Changes to a minibinder against a Lachnospiraceae DUF6673 domain-containing protein

Target sequence: MKQIKVKILGVELESPLLNPEIAKHYEEGLLTVVKKSHQAQTCKSNSESIKMMCSSVIEFIDDVFGAGSAKRVLGDDTDLLTCLDAFEELSEIYEKQVNLLIEEKYEQVKKKAEIKDGN

Starting binder: EEVALDEEDREALEEIGDRMQRLVDRLEELLEEWKEERAEVDDGGDNTALNELNDRFVEGLIKILADTVEKLDEVLNQ

A model of the two together, with the target as the first chain:
């Protein structure tokens, strides 16, 4: 499968992001993190709330990039702010890939226009 | 020729766009449900800051996903 490289908190990860099963894990994972974020608001303690949110992001990273990926990005001992920073970057990974495709198309069009001018 | 996309990649991007659009729709529904829940349960503002943070977080995610769907449509229909 084609591996696509992304950086999350400065750590390079790879995943076959165009594979349908990975795309499904991404979409389901994003929804799960959002639902856990909402559920965390009703936890009886801040510690429980933080644990719930961090665990959802850890699972999301491992589901999309493979086992051990969350440990590489977040370390063995993570915190809520780091997990939220990672999640924000994770929510942007497909937008960034689409932007690259748009840039490639633009360069191809520009290259064709330059060839016609350069006769 | 718009050749960066073979048929397999095109099909994958179409499915991703469809899934993201469904996720946008679902997130919008959840956000409305949660706002209605809070309007019925006034707990003295104990959760007001967290509710606002969560709302902005979800709205930001919706925007990112919707922008992605628009960009995918641009790539797929050019």
């Amino acid at each position: 499968m084609k591996q696509i490289k992304v950086k999350i908190l400065g750590v390079e990860l790879e995943s076959p992001l165009l594979n349908p099963e990975i795309a499904k894990h991404y979409e389901e994972g994003l929804l799960t993190v959002v639902k856990k974020s909402h559920q965390a608001q009703t936890c009886k303690s801040n510690s429980e709330s933080i644990k719930m949110m961090c665990s959802s992001v850890i699972e999301f990273i491992d589901d999309v990039f493979g086992a051990g990926s969350a440990k590489r990005v977040l370390g063995d001992d993570t915190d809520l702010l780091t997990c939220l920073d990672a999640f924000e970057e994770l929510s942007e990974i497909y937008e960034k890939q689409v932007n690259l495709l748009i840039e490639e198309k633009y360069e191809q069009v520009k290259k064709k226009a330059e060839i016609k001018d350069g006769n | 020729e718009e050749v960066a996309l073979d048929e397999e990649d095109r099909e994958a991007l179409e499915e991703i766009g469809d899934r993201m659009q469904r996720l946008v729709d679902r997130l919008e529904e959840l956000l409305e449900e949660w706002k209605e829940e809070r309007a019925e349960v006034d707990d003295g503002g104990d959760n007001t800051a967290l509710n606002e943070l969560n709302d902005r977080f979800v709205e930001g995610l919706i925007k990112i996903l919707a922008d992605t769907v628009e960009k995918l449509d641009e790539v797929l229909n050019q």

Every structure and binding outcome here was predicted by computer, and none was measured in a lab.

1. The first mutant had phenylalanine in place of the binder's Leu50, a helix 2 residue that only grazed target Gln41. It ranked worse than the starting design, which remained the baseline. The ring rested against Gln41, but binder Lys71 lost its salt bridge to target Glu95, possibly outweighing the gain.

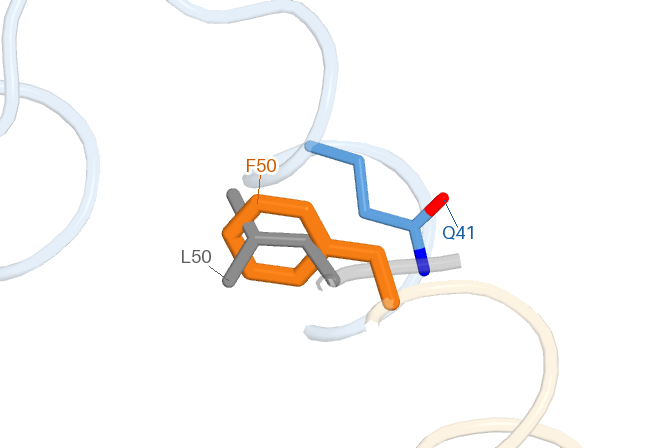
Phenylalanine (orange) in place of binder Leu50 (gray), with target Gln41 (blue). Each close-up shows one of several predicted models, with close polar atoms joined by dashes; the discussion ignores those that don't recur across predictions.

2. Tyrosine went in place of Leu61 on binder helix 2, where leucine lightly touched target Leu30, Val34, Phe87 and Ser91. This mutant scored below the baseline. No reliable binding geometry emerged, though a bulky ring with a hydroxyl may fit that largely nonpolar patch poorly.

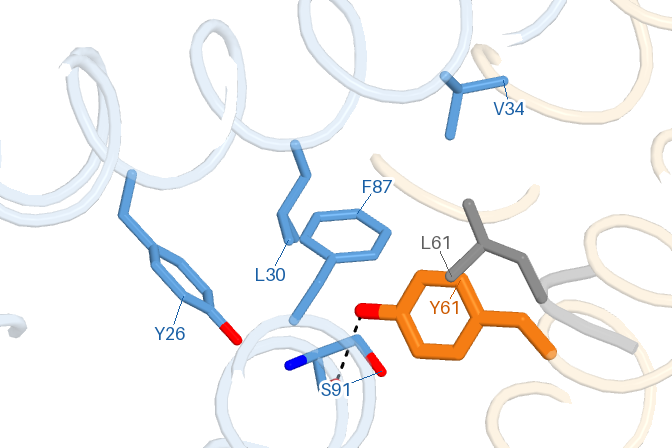
Tyrosine in place of binder Leu61, with target Tyr26, Leu30, Val34, Phe87 and Ser91.

3. Three binder changes came together: tyrosine in place of loop residue Ala4, which brushed target Gln108, and, on helix 1, asparagine in place of Ile16 and tyrosine in place of Leu27. Ile16 had lain against target Leu18 and Tyr94, and Leu27 against target Val34. The mutant ranked far worse and could not be placed confidently. Disturbing two hydrophobic contacts was a plausible cause, but no change was isolated.

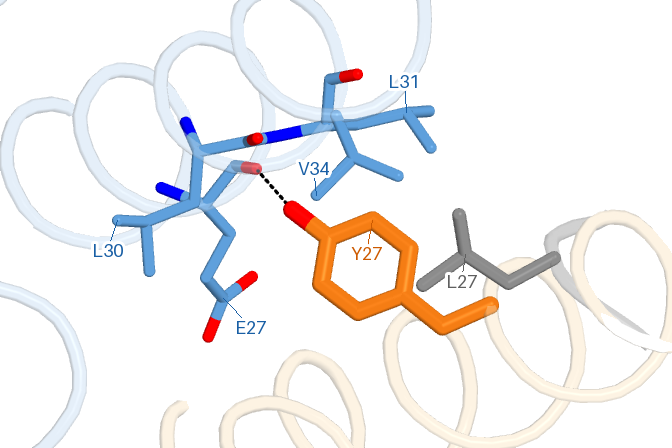
Tyrosine in place of binder Leu27, with target Glu27, Leu30, Leu31 and Val34.

4. Arginine in place of binder Leu27 altered the contact with target Val34 as a single change. It scored far below the baseline, with an uncertain binding geometry. A charged side chain probably paid a heavy price for leaving water to face that nonpolar surface.

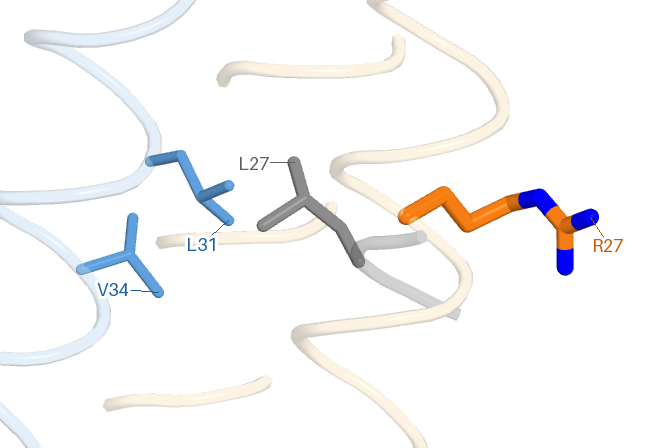
Arginine in place of binder Leu27, overlaid on the baseline's pose, with target Leu31 and Val34.

5. At the binder's C-terminus, asparagine went in place of Gln78, which skimmed target Lys105. The mutant ranked about level with the baseline and was not kept. Its backbone hydrogen bond with Lys105 apparently added little.

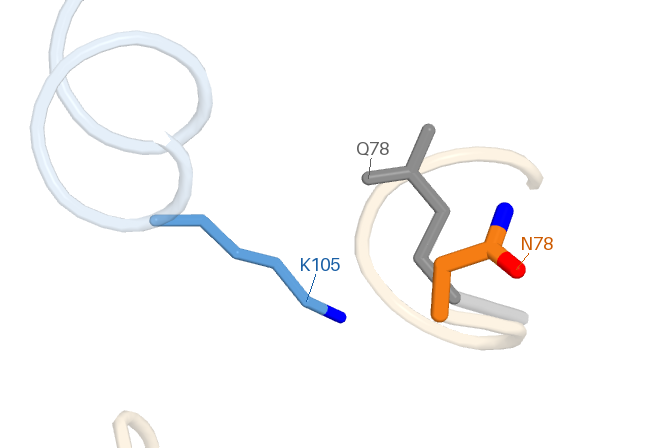
Asparagine in place of binder Gln78, with target Lys105.

6. This mutant had arginine in place of Glu2, a binder loop residue without steady contacts, plus arginine in place of Asp67 and alanine in place of Val75 on helix 2. Asp67 had sat near target Glu95, while Val75 touched target Ile102 and made a backbone hydrogen bond with target Lys105. It ranked better and became the baseline. Arg67 formed a salt bridge with Glu95, and Ala75 kept only the hydrogen bond. Turning repulsion into attraction may have helped, although the changes were not separated.

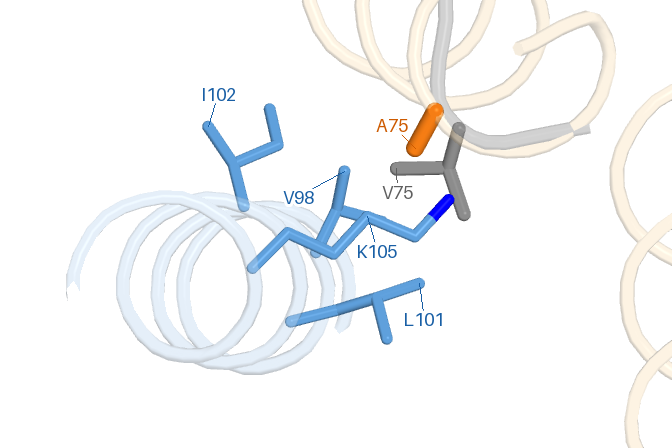
Alanine in place of binder Val75, with target Val98, Leu101, Ile102 and Lys105.

7. The binder next took proline in place of Val3 (loop), valine in place of Trp34 (helix 1) and isoleucine in place of Thr68 (helix 2). On the target, Val3 had touched Lys2, Trp34 had covered Val34 and hydrogen-bonded to His38, and Thr68 had met Tyr94 and Glu95. The result scored far below the baseline. The binder shifted: Pro3 reached target Val109 and Lys110, the new valine met target His38 and Gln41, and Ile68 added target Val98. Binder Asp9 lost its salt bridge to Lys2, and contacts with target Leu18 fell away, so the rearrangement was probably costly.

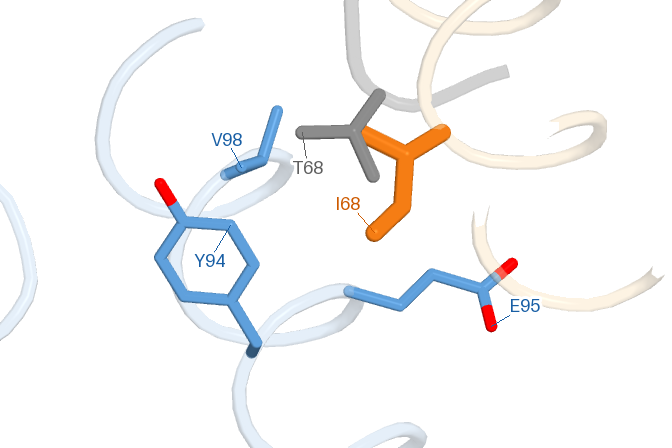
Isoleucine in place of binder Thr68, with target Tyr94, Glu95 and Val98.

8. Alanine went in place of Asn51 on binder helix 2, in marginal contact with target Gln41. Scoring above the baseline, this change was carried forward. Alanine likewise only grazed Gln41, so the contacts did not explain the gain, but its stronger preference for helices might.

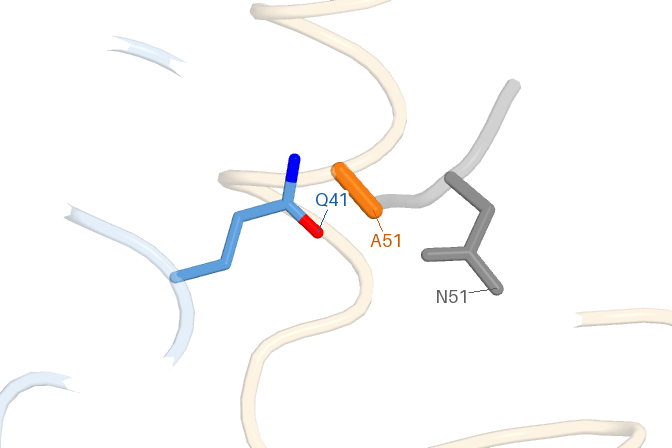
Alanine in place of binder Asn51, with target Gln41.

9. Asparagine in place of the binder's terminal Glu1 accompanied alanine in place of Trp34 and asparagine in place of Lys35, both on helix 1. Only Trp34 had steady contacts, with target Val34 and His38. The mutant ranked far worse, and its placement was unreliable. Losing the large ring and its hydrogen bond without compensation was one possible cause.

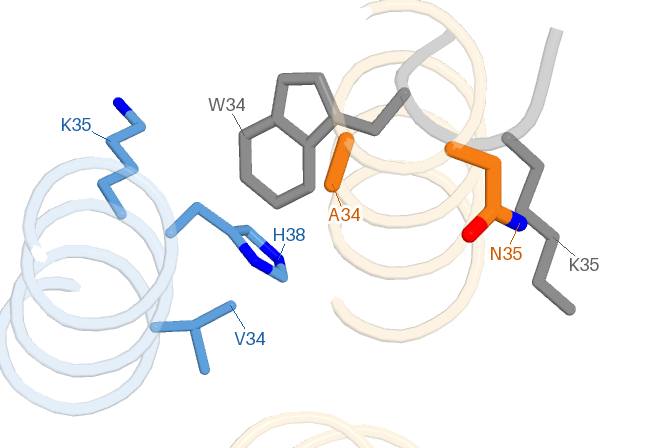
Alanine in place of binder Trp34 and asparagine in place of binder Lys35, with target Val34, Lys35 and His38.

10. Arginine went in place of binder loop residue Val41, with phenylalanine in place of both Ala49 and Leu50 on helix 2. The first two had no steady contacts, and Leu50 brushed target Ala40, Gln41, Asn46 and Ser49. The trio ranked better and became the baseline. Phe50 settled against target Ala40, Gln41, Ser49 and Leu80, while Arg41 grazed Gln41 and Phe49 grazed Leu80. The same ring had reached only Gln41 in mutant 1, suggesting that its value depended on the surrounding sequence.

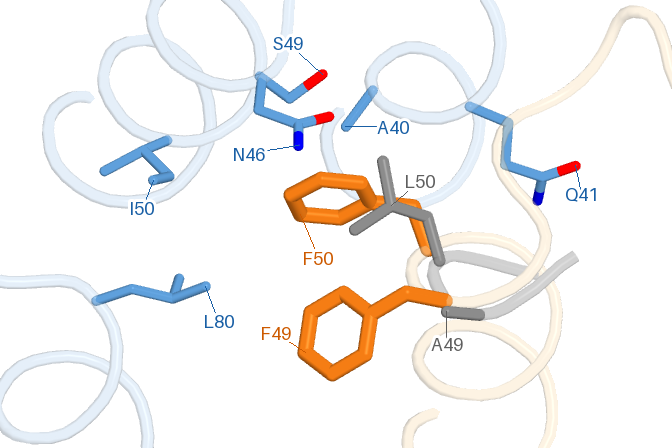
Phenylalanine in place of binder Leu50 and Ala49, with target Ala40, Gln41, Ser49 and Leu80.

11. This mutant carried histidine in place of Leu30 and alanine in place of Trp34 on binder helix 1, and glutamate in place of Asn54 on helix 2. Leu30 had skimmed target Leu31 and Lys35. Trp34 had covered target Val34, Lys35 and His38, hydrogen-bonding to the last, and Asn54 had touched His38 and hydrogen-bonded to target Ser37. It scored above the baseline, and all three changes stayed. Ala34 hardly reached the target, but His30 lay against target Val34 and Lys35, and Glu54 hydrogen-bonded to target His38 and Gln41. Together they seemed to take over the tryptophan's jobs, which could explain the contrast with mutants 7 and 9.

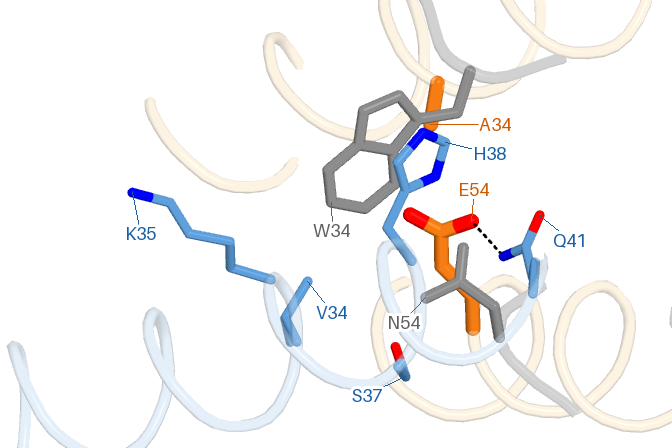
Glutamate in place of binder Asn54 and alanine in place of binder Trp34, with target Val34, Lys35, Ser37, His38 and Gln41.

12. Binder helix 1 received phenylalanine in place of Glu15, methionine in place of Leu23 and glutamine in place of Arg38. On the target, Glu15 had touched Pro20, Leu23 had met Glu27 and Leu31, and Arg38 had brushed His38 and Gln41. This combination ranked far worse. Phe15 added target Ala23, Met23 traded Leu31 for target Tyr26, and Gln38 made no lasting contact. Binder Arg19 also lost packing against Ala23 and Glu27, so the helix may have sat less well.

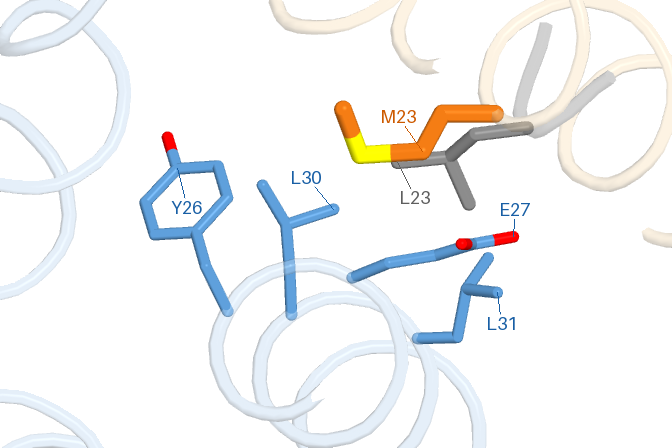
Methionine in place of binder Leu23, with target Tyr26, Glu27, Leu30 and Leu31.

13. Aspartate went in place of Glu37 on binder helix 1, a hydrogen-bond partner of target His38. The ranking was essentially unchanged, and glutamate stayed. The shorter acid kept the bond and rested against His38, so either length seemed adequate.

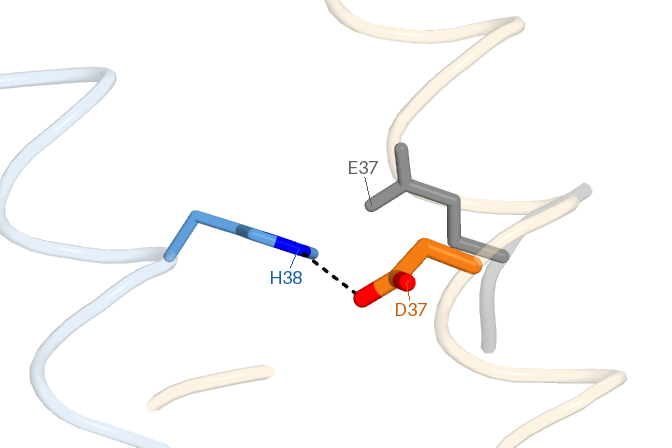
Aspartate in place of binder Glu37, with target His38.

14. The binder took lysine in place of Arg26 on helix 1, with methionine in place of Leu53 and glycine in place of Arg67 on helix 2. On the target, Arg26 had paired with Glu27 and touched Leu31, Leu53 had met Leu84, and Arg67 had paired with Glu95. The mutant scored below the baseline. Lys26 kept both contacts and binder Met53 added target Ser37 and Met53, but Gly67 lost the salt bridge. That loss, or glycine's tendency to loosen helices, may have contributed.

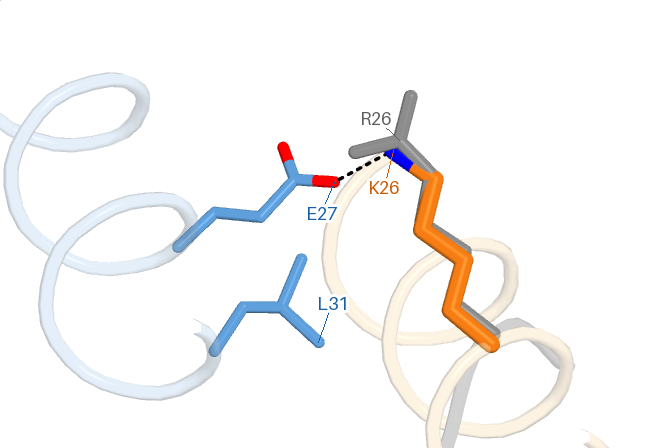
Lysine in place of binder Arg26, with target Glu27 and Leu31.

15. Phenylalanine went in place of binder Leu61, by then seated against target Leu30, Phe87 and Ser91. It ranked worse. The ring kept those contacts and added target Val34, but binder helix 1 lost some packing against target Leu18 and Pro20. As with tyrosine, the extra bulk probably disturbed the wider fit.

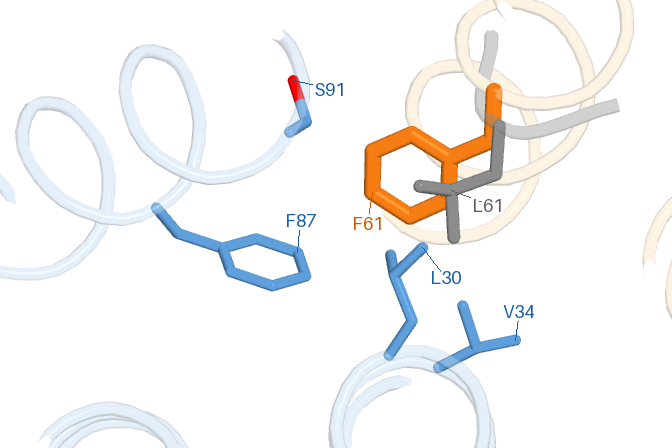
Phenylalanine in place of binder Leu61, with target Leu30, Val34, Phe87 and Ser91.

16. Leucine went in place of binder Phe50, which touched target Ala40, Gln41, Ser49, Met53 and Leu80. The reversion scored below the baseline. Leucine reached only Ala40 and Gln41, gaining a backbone hydrogen bond with the latter. This single change showed that phenylalanine was favored in this background, probably for its broader reach.

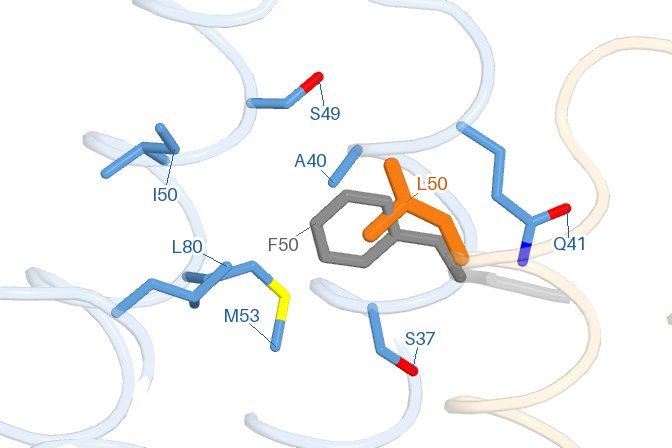
Leucine in place of binder Phe50, with target Ala40, Gln41, Ser49, Met53 and Leu80.

The best design was mutant 11, which also carried the changes from mutants 6, 8 and 10. It ranked far better than the start, and its interface was predicted with confidence.

Final binder: ERVALDEEDREALEEIGDRMQRLVDRLEEHLEEAKEERAERDDGGDNTFFAELEDRFVEGLIKILARTVEKLDEALNQ

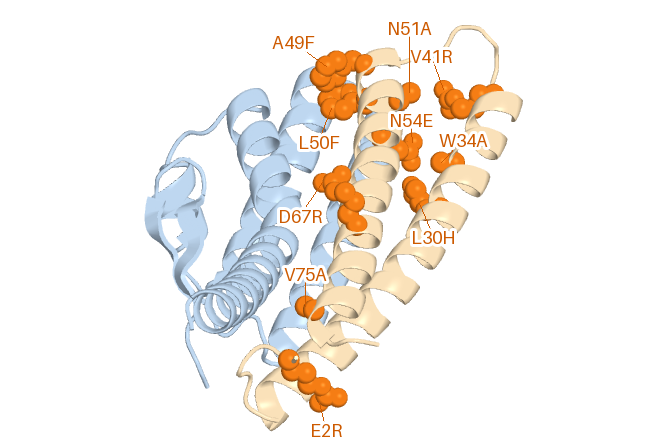
The final complex, with the target pale blue, the binder pale orange and side chains that differ from the start as orange spheres.

Against this target, the predictions favored a nonpolar core of carefully sized side chains. Binder Leu27 suited target Leu31 and Val34, binder Leu61 suited target Leu30 and Phe87, and, in the final background, binder Phe50 spanned target Ala40, Met53 and Leu80. Binder Ile16 sat against target Leu18 and Tyr94, and binder Phe57 made broad contacts but was never varied.

Around that core, the favored designs offered complementary polar groups: positive binder Arg19 and Arg26 for target Glu27, positive binder Arg67 and Lys71 for target Glu95, and acids at binder positions 37 and 54 for target His38. In the binder, the predictions argued against arginine at 27 and aromatic rings at 61. Less directly, from combined changes, they discouraged asparagine at 16, aspartate or glycine at 67, and removing Trp34 without replacing its contacts.